# Side-chain substitutions in a minibinder against a cyanobacterial low-complexity protein

The surface covered by the binder is a patch of loops on a low-complexity protein from Cyanobacteriota, possibly one domain of a longer chain. The patch combines exposed aromatic rings and small residues with acidic side chains. The binder, a helical miniprotein of 63 residues, meets it with its first and third helices.

Target sequence: MSNANLSGANLSDTDLFGANLSGAYLSNADLRNAYLSCAYLSDANLSGVNLFDANLSDAIVVNALFGRNEGLTEDMKHDLEQRGAIFGDRPPVLTPH

Starting binder sequence: SLREYVIAIWREALRILNNGSREEIKEMIKILEEVIEEIKGISSQHADALKGMLEMLKEKLNQ

In silico complex, binder last:
């Protein structure tokens, strides 16, 4: 499904283990409770995606675009950024000192 | 379980893809080919996940 247009798709509760979603257009999709472990999400557009209870463990997210995501905790955001994801809202703010 | 087994192999393959020597990449390719053949009749989803990683390793080796 690389480069697939899935904008606004309802993919909630879907088992997407190891799915090839590289370069996919997922903006505003519903991924609630989706299992995306080991998925290929490089260069995908995940802006506006609902991520409540989604599992993104071990997913490849290099240059994946996130932003305005429901259900995304600060810990998840930091982890995804460390794995090369790009957030289109604002950079994480670490209070100095 | 089969999924836990595949995740463990996936993680090691990803580590080798990012930081492995050419020899380590060749060894992992061989391992993945064997595991994919072993599991494809059991779960195509898990075999396909590993095939994606196999392709990435082969591409890196052929730089």
């Amino acid at each position: 499904m690389s480069n697939a247009n899935l904008s606004g798709a309802n993919l909630s509760d879907t088992d997407l283990f190891g799915a090839n979603l590289s370069g996919a257009y997922l903006s505003n999709a519903d991924l609630r409770n989706a299992y995306l472990s080991c998925a290929y999400l490089s260069d995908a557009n995940l802006s506006g995606v609902n991520l409540f209870d989604a599992n993104l463990s071990d997913a490849i997210v290099v240059n994946a675009l996130f932003g305005r995501n429901e259900g995304l905790t600060e810990d998840m955001k930091h982890d995804l950024e460390q794995r090369g994801a790009i957030f289109g809202d604002r950079p994480p703010v670490l209070t100095p000192h | 379980s089969l999924r836990e087994y595949v995740i463990a192999i996936w993680r090691e393959a990803l580590r080798i893809l990012n930081n492995g020597s050419r020899e380590e990449i060749k060894e992992m390719i061989k391992i993945l080919e064997e595991v994919i053949e072993e599991i494809k009749g059991i779960s195509s989803q898990h075999a396909d996940a590993l095939k994606g990683m196999l392709e990435m390793l082969k591409e890196k080796l052929n730089q």

At the outset, the binder's Arg3, Val6, Ile7, Gln45, His46 and Ala49 gather around the target's Phe17, while its Trp10, Leu14, Met53 and Met56 face a neighbouring region formed by the target's Cys38, Tyr40 and Ile60. Binder Arg3 and Arg11 form salt bridges with target Asp15 and Asp58, respectively.

All structures here are predicted, and every statement about binding rests on computed assessment of their interfaces, not on measurement. Each step makes one or more substitutions in the binder and is compared with the working design, the best design up to that point.

## Step 1: Gly52 to Pro

Proline in place of Gly52 is predicted to boost binding. Glycine, in the third helix, only grazes the target's Tyr40, whereas the proline ring rests against both Tyr40 and Asn20. Binder Ala49 also gains contact with target Gly18, although Met56 loses its contact with Ile60. Proline often disturbs a helix, but here the added surface against an aromatic ring plausibly outweighs that cost. Pro52 enters the working design.

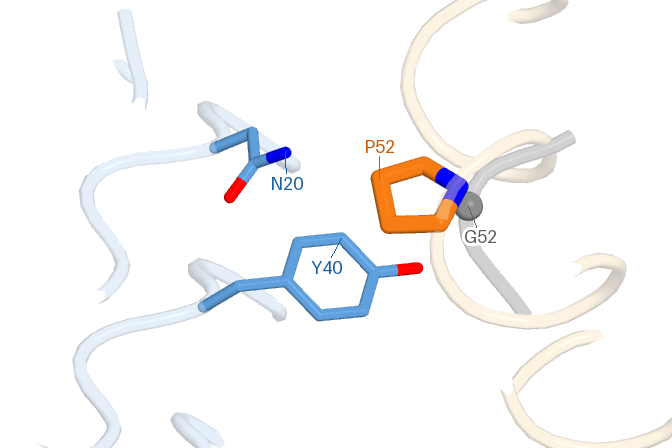
Proline in place of Gly52 beside target Asn20 and Tyr40, with the old residue in gray, the new one in orange and the target's residues in blue. Each close-up shows one of several predicted models, with close polar atoms joined by dashes; the discussion ignores those that don't recur across predictions.

## Step 2: His46 to Trp

With tryptophan in place of His46, computed binding goes down sharply. Histidine lies against the target's Phe17, and the variant cannot be placed reliably on the target. The larger indole may not fit among the side chains already surrounding that ring. His46 stays.

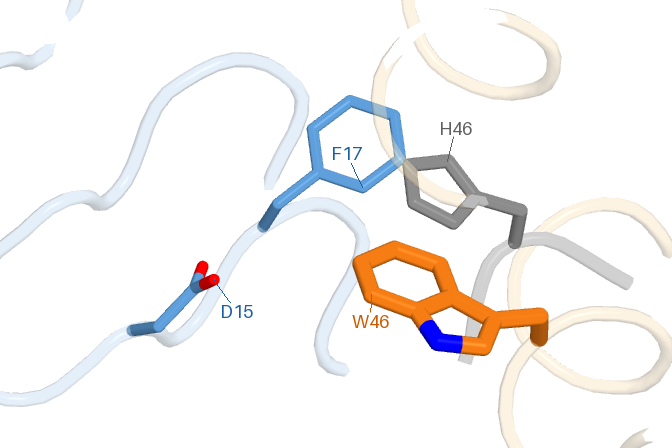
Tryptophan in place of His46, with target Asp15 and Phe17.

## Step 3: Arg3 to Val

Valine in place of Arg3 is predicted to destabilize the complex severely. In the first helix, arginine pairs with the target's Asp15 and lies along Phe17 and Tyr35. The variant has no dependable bound structure, but a short, uncharged valine cannot form the salt bridge and is unlikely to span both rings. Arg3 is retained.

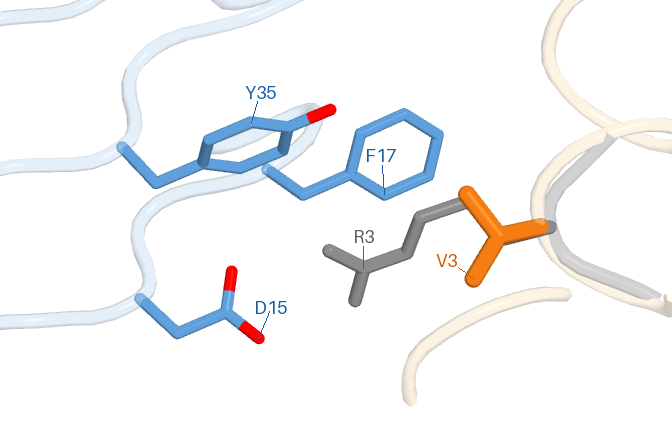
Valine in place of Arg3, overlaid on the earlier design's pose, with target Asp15, Phe17 and Tyr35.

## Step 4: Trp10 to Ala, Arg11 to His, Gln45 to Met

Alanine in place of Trp10, histidine in place of Arg11 and methionine in place of Gln45 together greatly diminish predicted binding. The position of the binder becomes uncertain. Alanine removes a ring that covers the target's Cys38, Tyr40, Asp58 and Ile60, histidine is a poor salt-bridge partner for Asp58, and methionine cannot reproduce the hydrogen bond to Asp15. Any of these could contribute, and none is kept.

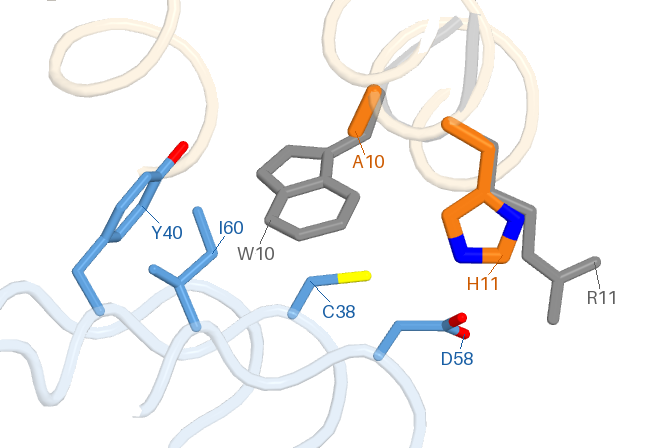
Alanine in place of Trp10 and histidine in place of Arg11, overlaid on the earlier design's pose, with target Cys38, Tyr40, Asp58 and Ile60.

## Step 5: Ala49 to Asn

Computed binding falls steeply with asparagine in place of Ala49. Alanine sits against the target's Phe17 and Gly18, and its backbone hydrogen-bonds to Tyr40. The variant yields no trustworthy complex. So close an approach probably leaves little room for more than a methyl group, and alanine remains.

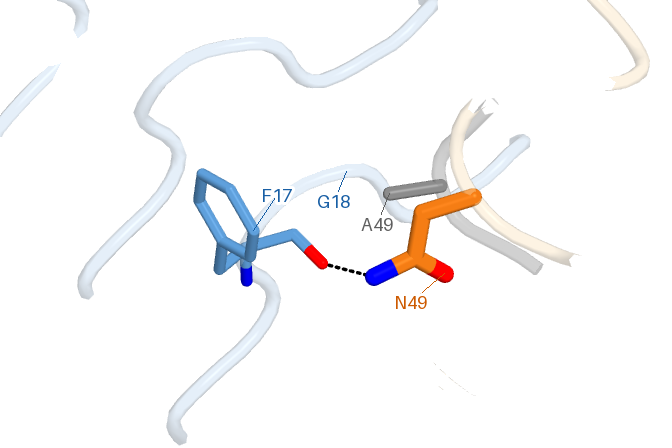
Asparagine in place of Ala49, with target Phe17 and Gly18.

## Step 6: Arg11 to Lys, His46 to Ser, Met53 to Val

Lysine in place of Arg11, serine in place of His46 and valine in place of Met53 are predicted to destabilize the complex considerably. Lysine preserves the salt bridge to the target's Asp58. Serine, however, hardly reaches Phe17, and valine keeps the backbone hydrogen bond to Tyr40 without methionine's packing against it. Thinner coverage of both rings is a plausible cause, though the substitutions cannot be separated. The set is discarded.

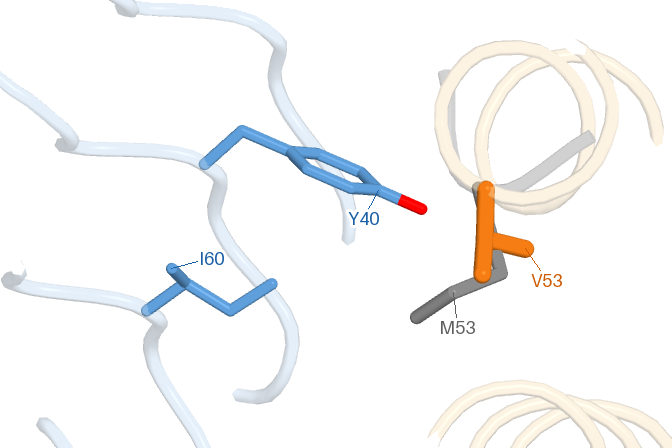
Valine in place of Met53, with target Tyr40 and Ile60.

## Step 7: His46 to Tyr

Tyrosine in place of His46 is predicted to diminish binding, though less than tryptophan does. Like histidine, it lies against the target's Phe17, so the contacts do not explain the decline. Both results would fit a site with limited room for a larger ring. The working design keeps histidine.

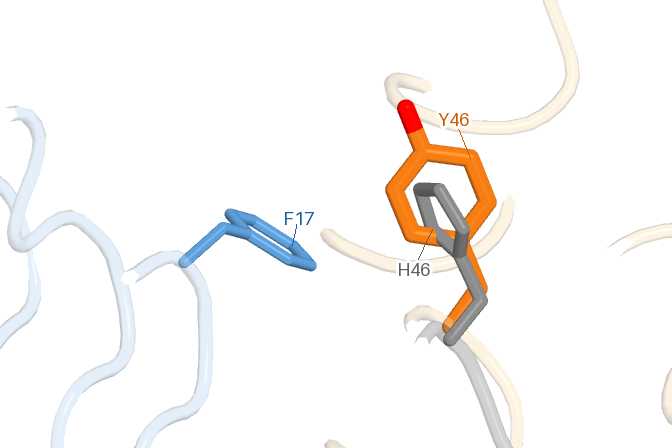
Tyrosine in place of His46, with target Phe17.

## Step 8: Arg3 to Gln, Gln45 to Asp, Met53 to Leu

With glutamine in place of Arg3, aspartate in place of Gln45 and leucine in place of Met53, computed binding goes far down. No reliable arrangement emerges. Both binder partners of the target's Asp15 change: one loses its positive charge and the other becomes negative, which may repel the carboxylate. Leucine also reshapes the side chain beside Tyr40. The working design is unchanged.

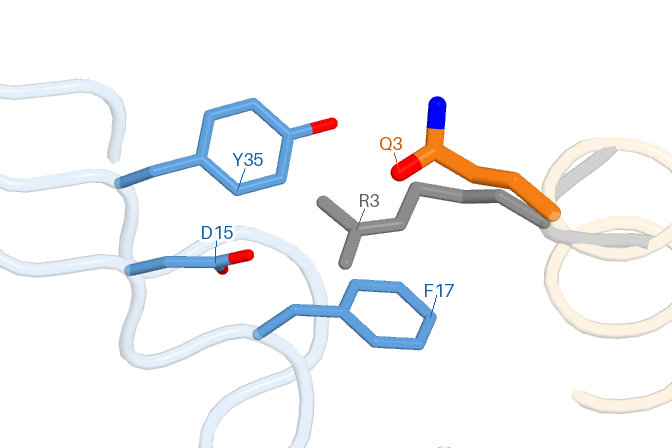
Glutamine in place of Arg3, overlaid on the earlier design's pose, with target Asp15, Phe17 and Tyr35.

## Step 9: Arg11 to Glu, Ala49 to Leu, Pro52 to Ile

A large loss of predicted binding follows glutamate in place of Arg11, leucine in place of Ala49 and isoleucine in place of Pro52. The binder finds no well-defined position. Glutamate sets like charge against the target's Asp58, leucine may crowd Phe17 and Gly18, and isoleucine replaces the ring lying on Asn20 and Tyr40. Their shares are unknown, and all are dropped.

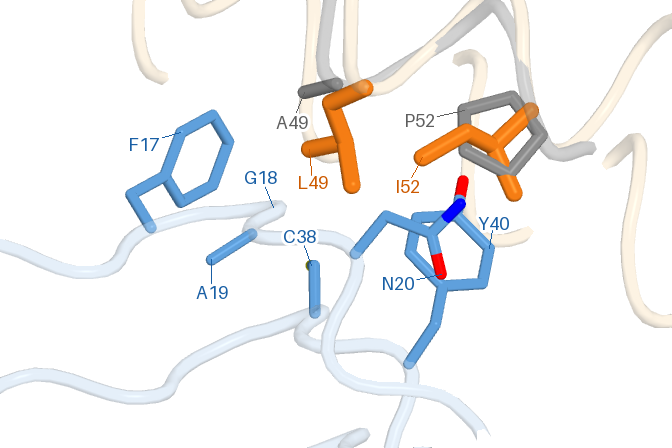
Leucine in place of Ala49 and isoleucine in place of Pro52, overlaid on the earlier design's pose, with target residues including Phe17, Gly18, Asn20 and Tyr40.

## Step 10: Arg3 to Lys, Ile7 to Ala, Leu14 to Arg

Lysine in place of Arg3, alanine in place of Ile7 and arginine in place of Leu14 are predicted to diminish binding greatly. The modelled complex is too uncertain to interpret. Lysine retains the charge facing the target's Asp15 but lacks the flat guanidinium group, alanine withdraws nonpolar bulk from Phe17, and arginine brings charge near Ile60, which leucine only brushes. None is carried forward.

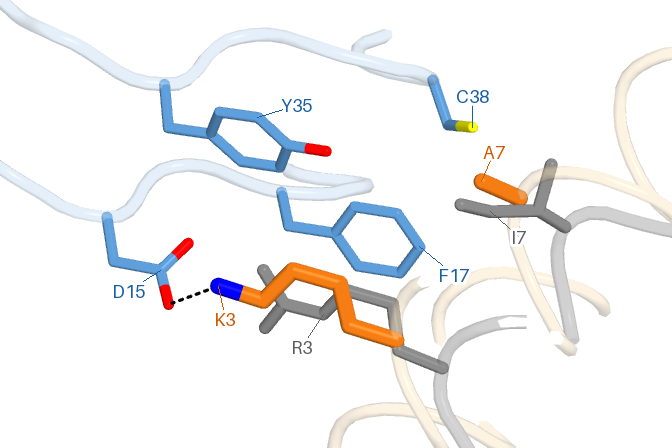
Lysine in place of Arg3 and alanine in place of Ile7, with target Asp15, Phe17, Tyr35 and Cys38.

## Step 11: Gln45 to Arg

Computed binding goes down with arginine in place of Gln45. Glutamine hydrogen-bonds to the target's Asp15, whereas arginine lies against that residue, forms a salt bridge with it and hydrogen-bonds to its backbone. Elsewhere, binder Met56 regains Ile60, but Arg3 loses Tyr35. A second arginine at Asp15 may disturb the first, although the contacts leave the cause open. Gln45 stays.

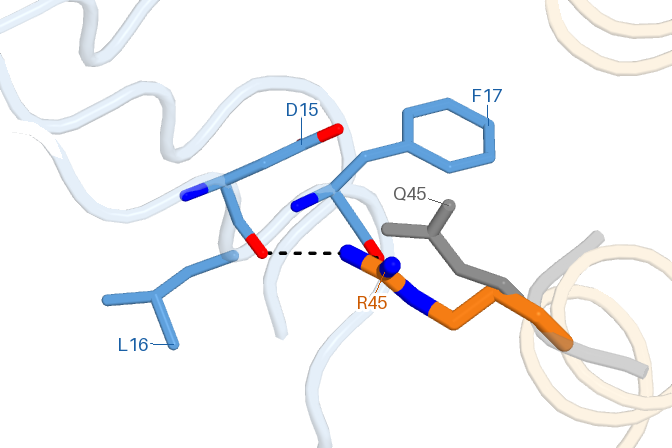
Arginine in place of Gln45, with target Asp15, Leu16 and Phe17.

## Step 12: Arg11 to Asn

Asparagine in place of Arg11 is predicted to destabilize the complex markedly, leaving its geometry unresolved. Arginine both lies against the target's Asp58 and pairs with its charge, while asparagine is shorter and neutral. This lone substitution suggests that the salt bridge is an important anchor. Arg11 is retained.

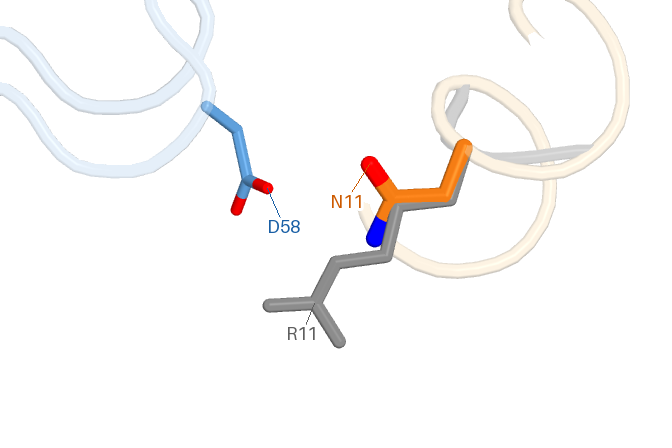
Asparagine in place of Arg11, overlaid on the earlier design's pose, with target Asp58.

## Step 13: Gln45 to Pro, Asp48 to Gln, Met56 to Phe

Proline in place of Gln45, glutamine in place of Asp48 and phenylalanine in place of Met56 send computed binding steeply down. No convincing complex is obtained. Proline cannot donate a hydrogen bond to the target's Asp15, and a rigid phenyl ring may fit against Tyr40 less easily than flexible methionine. Asp48 has no consistent target contact to lose. The combination is set aside.

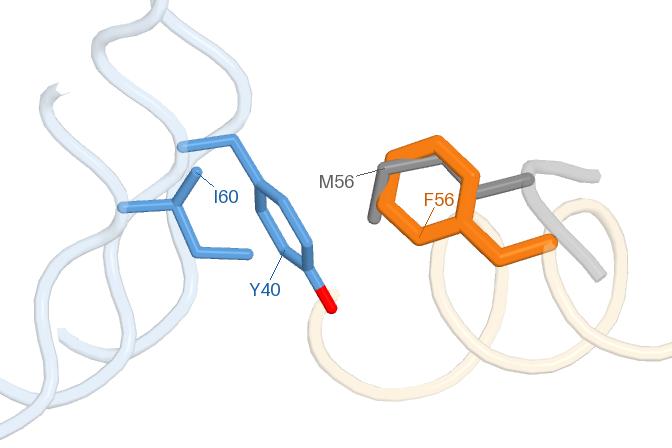
Phenylalanine in place of Met56, with target Tyr40 and Ile60.

## Step 14: Arg11 to Val, Leu14 to Met, Met53 to Leu

Predicted binding is much weaker with valine in place of Arg11, methionine in place of Leu14 and leucine in place of Met53. The binder's placement is again unreliable. Losing the charge opposite the target's Asp58 could suffice, as step 12 suggests, so little can be inferred about the conservative substitutions near Ile60 and Tyr40. The working design stands.

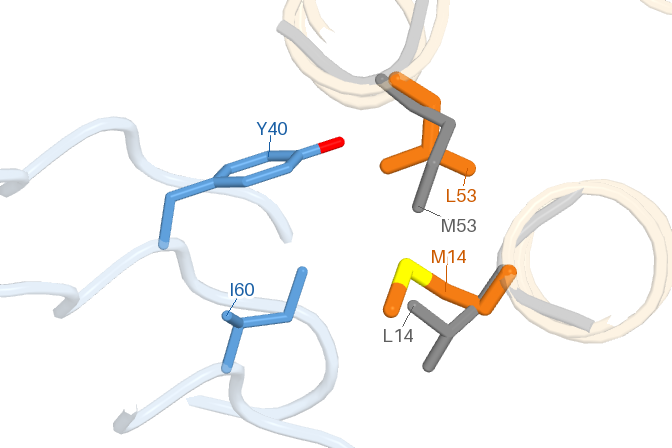
Leucine in place of Met53 and methionine in place of Leu14, with target Tyr40 and Ile60.

## Step 15: Gln45 to Arg, His46 to Leu, Pro52 to Tyr

Arginine in place of Gln45, leucine in place of His46 and tyrosine in place of Pro52 are predicted to destabilize the complex strongly. No dependable structure results. Arg45 alone costs less, which suggests further harm from removing the histidine at the target's Phe17, adding bulk beside Asn20 and Tyr40, or both. None is adopted.

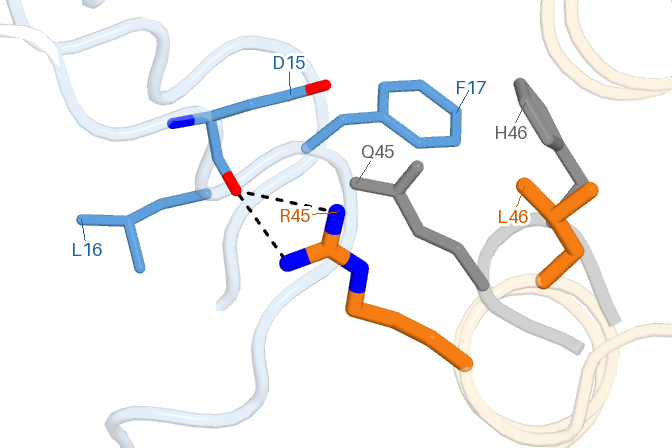
Arginine in place of Gln45 and leucine in place of His46, with target Asp15, Leu16 and Phe17.

## Step 16: Gln45 to Tyr

With tyrosine in place of Gln45, computed binding drops heavily, and the binding geometry is uncertain. Tyrosine can donate a hydrogen bond, but its rigid ring may not present the hydroxyl where glutamine meets the target's Asp15. As with arginine, a larger side chain seems ill suited here. Glutamine remains.

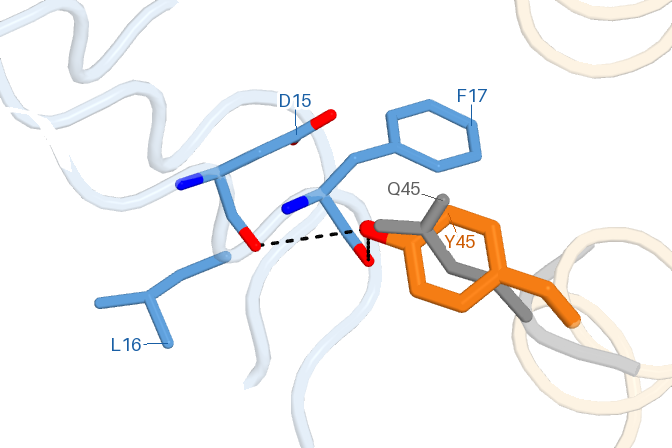
Tyrosine in place of Gln45, with target Asp15, Leu16 and Phe17.

## Step 17: Arg3 to Lys, Ile7 to Val, Arg11 to Glu

Lysine in place of Arg3, valine in place of Ile7 and glutamate in place of Arg11 diminish predicted binding severely. The prediction settles on no clear complex. The first two are mild changes around the target's Asp15 and Phe17, making the charge reversal opposite Asp58 the likeliest cause, though it is not isolated. All three are discarded.

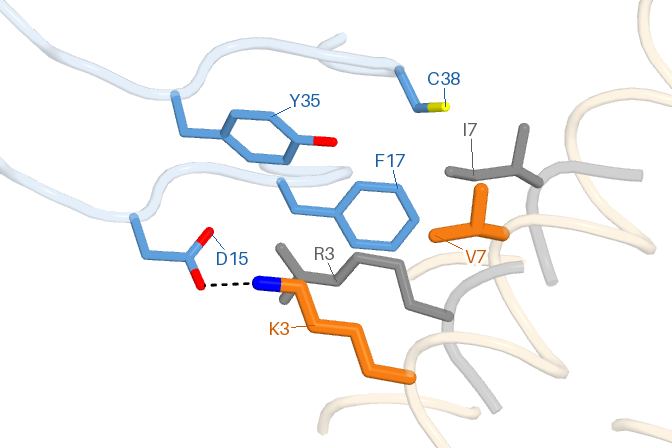
Lysine in place of Arg3 and valine in place of Ile7, with target Asp15, Phe17, Tyr35 and Cys38.

## Step 18: Trp10 to Phe, Glu34 to Ser, Asp48 to Asn

Phenylalanine in place of Trp10, serine in place of Glu34 and asparagine in place of Asp48 are predicted to boost binding greatly. Phenylalanine covers the same target residues as tryptophan, Cys38, Tyr40, Asp58 and Ile60, while giving up a hydrogen bond to Tyr40. Asn48 newly brushes Gly18, and position 34, in the second helix, has no consistent target contact before or after. The smaller ring may seat better, and removing two negative charges may ease the approach to an acidic surface, but no single substitution can be credited. All three enter the working design.

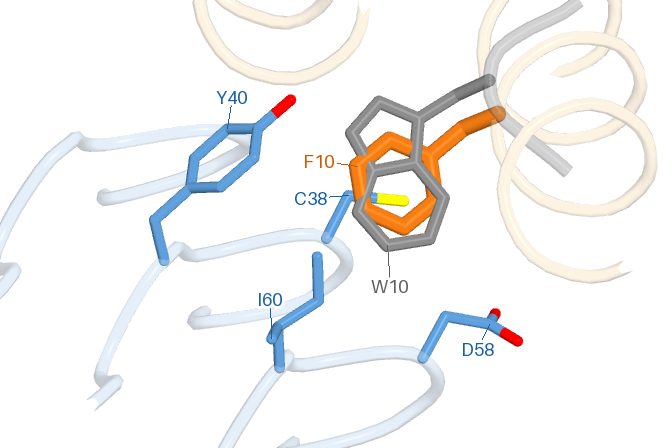
Phenylalanine in place of Trp10, with target Cys38, Tyr40, Asp58 and Ile60.

## Step 19: Val6 to Tyr, Arg11 to Gly, His46 to Ile

Against this updated working design, computed binding goes far down with tyrosine in place of Val6, glycine in place of Arg11 and isoleucine in place of His46. The variant cannot be positioned with confidence. Glycine forfeits the salt bridge to the target's Asp58 and may loosen the helix, while the other two reshape the enclosure of Phe17. None is kept.

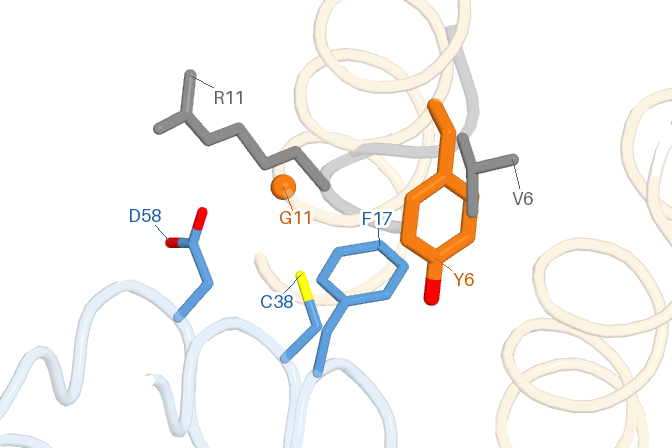
Glycine in place of Arg11 and tyrosine in place of Val6, with target Phe17, Cys38 and Asp58.

## The final design and what the target wants

The best design overall is that of step 18, which differs from the start by Phe10, Ser34, Asn48 and Pro52. Its interface is modelled with confidence, and its predicted binding is far better than that of the starting design.

Final binder sequence: SLREYVIAIFREALRILNNGSREEIKEMIKILESVIEEIKGISSQHANALKPMLEMLKEKLNQ

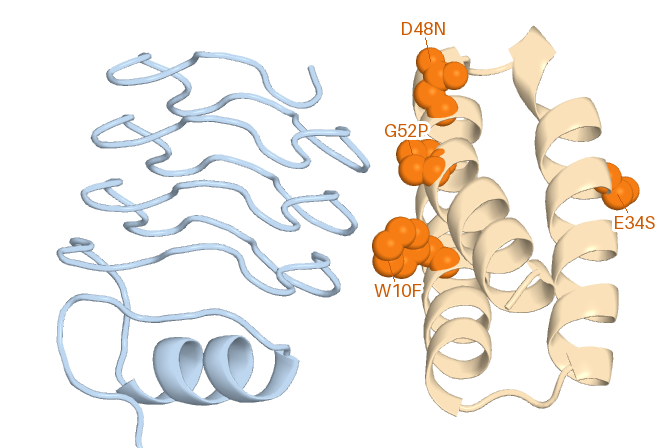
The final complex, with the target in pale blue, the binder in pale orange and the side chains that differ from the start as orange spheres.

The predictions favor close packing around the target's Phe17 and Tyr40, supported by salt bridges to Asp15 and Asp58. Arginine is favored at binder positions 3 and 11, where single substitutions to shorter, neutral residues are very costly. Lysine can preserve the bridge at position 11, but it is never tested alone.

Around the target's Phe17, the preferred binder residues are nonpolar Val6 and Ile7, the compact ring of His46 and the small Ala49, with Gln45 as a neutral hydrogen-bond donor to Asp15. Around Tyr40 and Ile60, they are phenylalanine at position 10, proline at 52, leucine at 14 and methionine at 53 and 56. Of all these, only positions 45, 46, 49 and 52 are tested singly, and the support for Phe10 is shared with neutral Ser34 and Asn48.

The predictions argue against larger side chains at positions 45, 46 and 49, against giving up either salt bridge and, less directly, against acidic residues facing the target's aspartates. They appear to reward fit more than added interactions, since computed binding goes down with an extra salt bridge at position 45 and goes up in a design that gives up a hydrogen bond at position 10.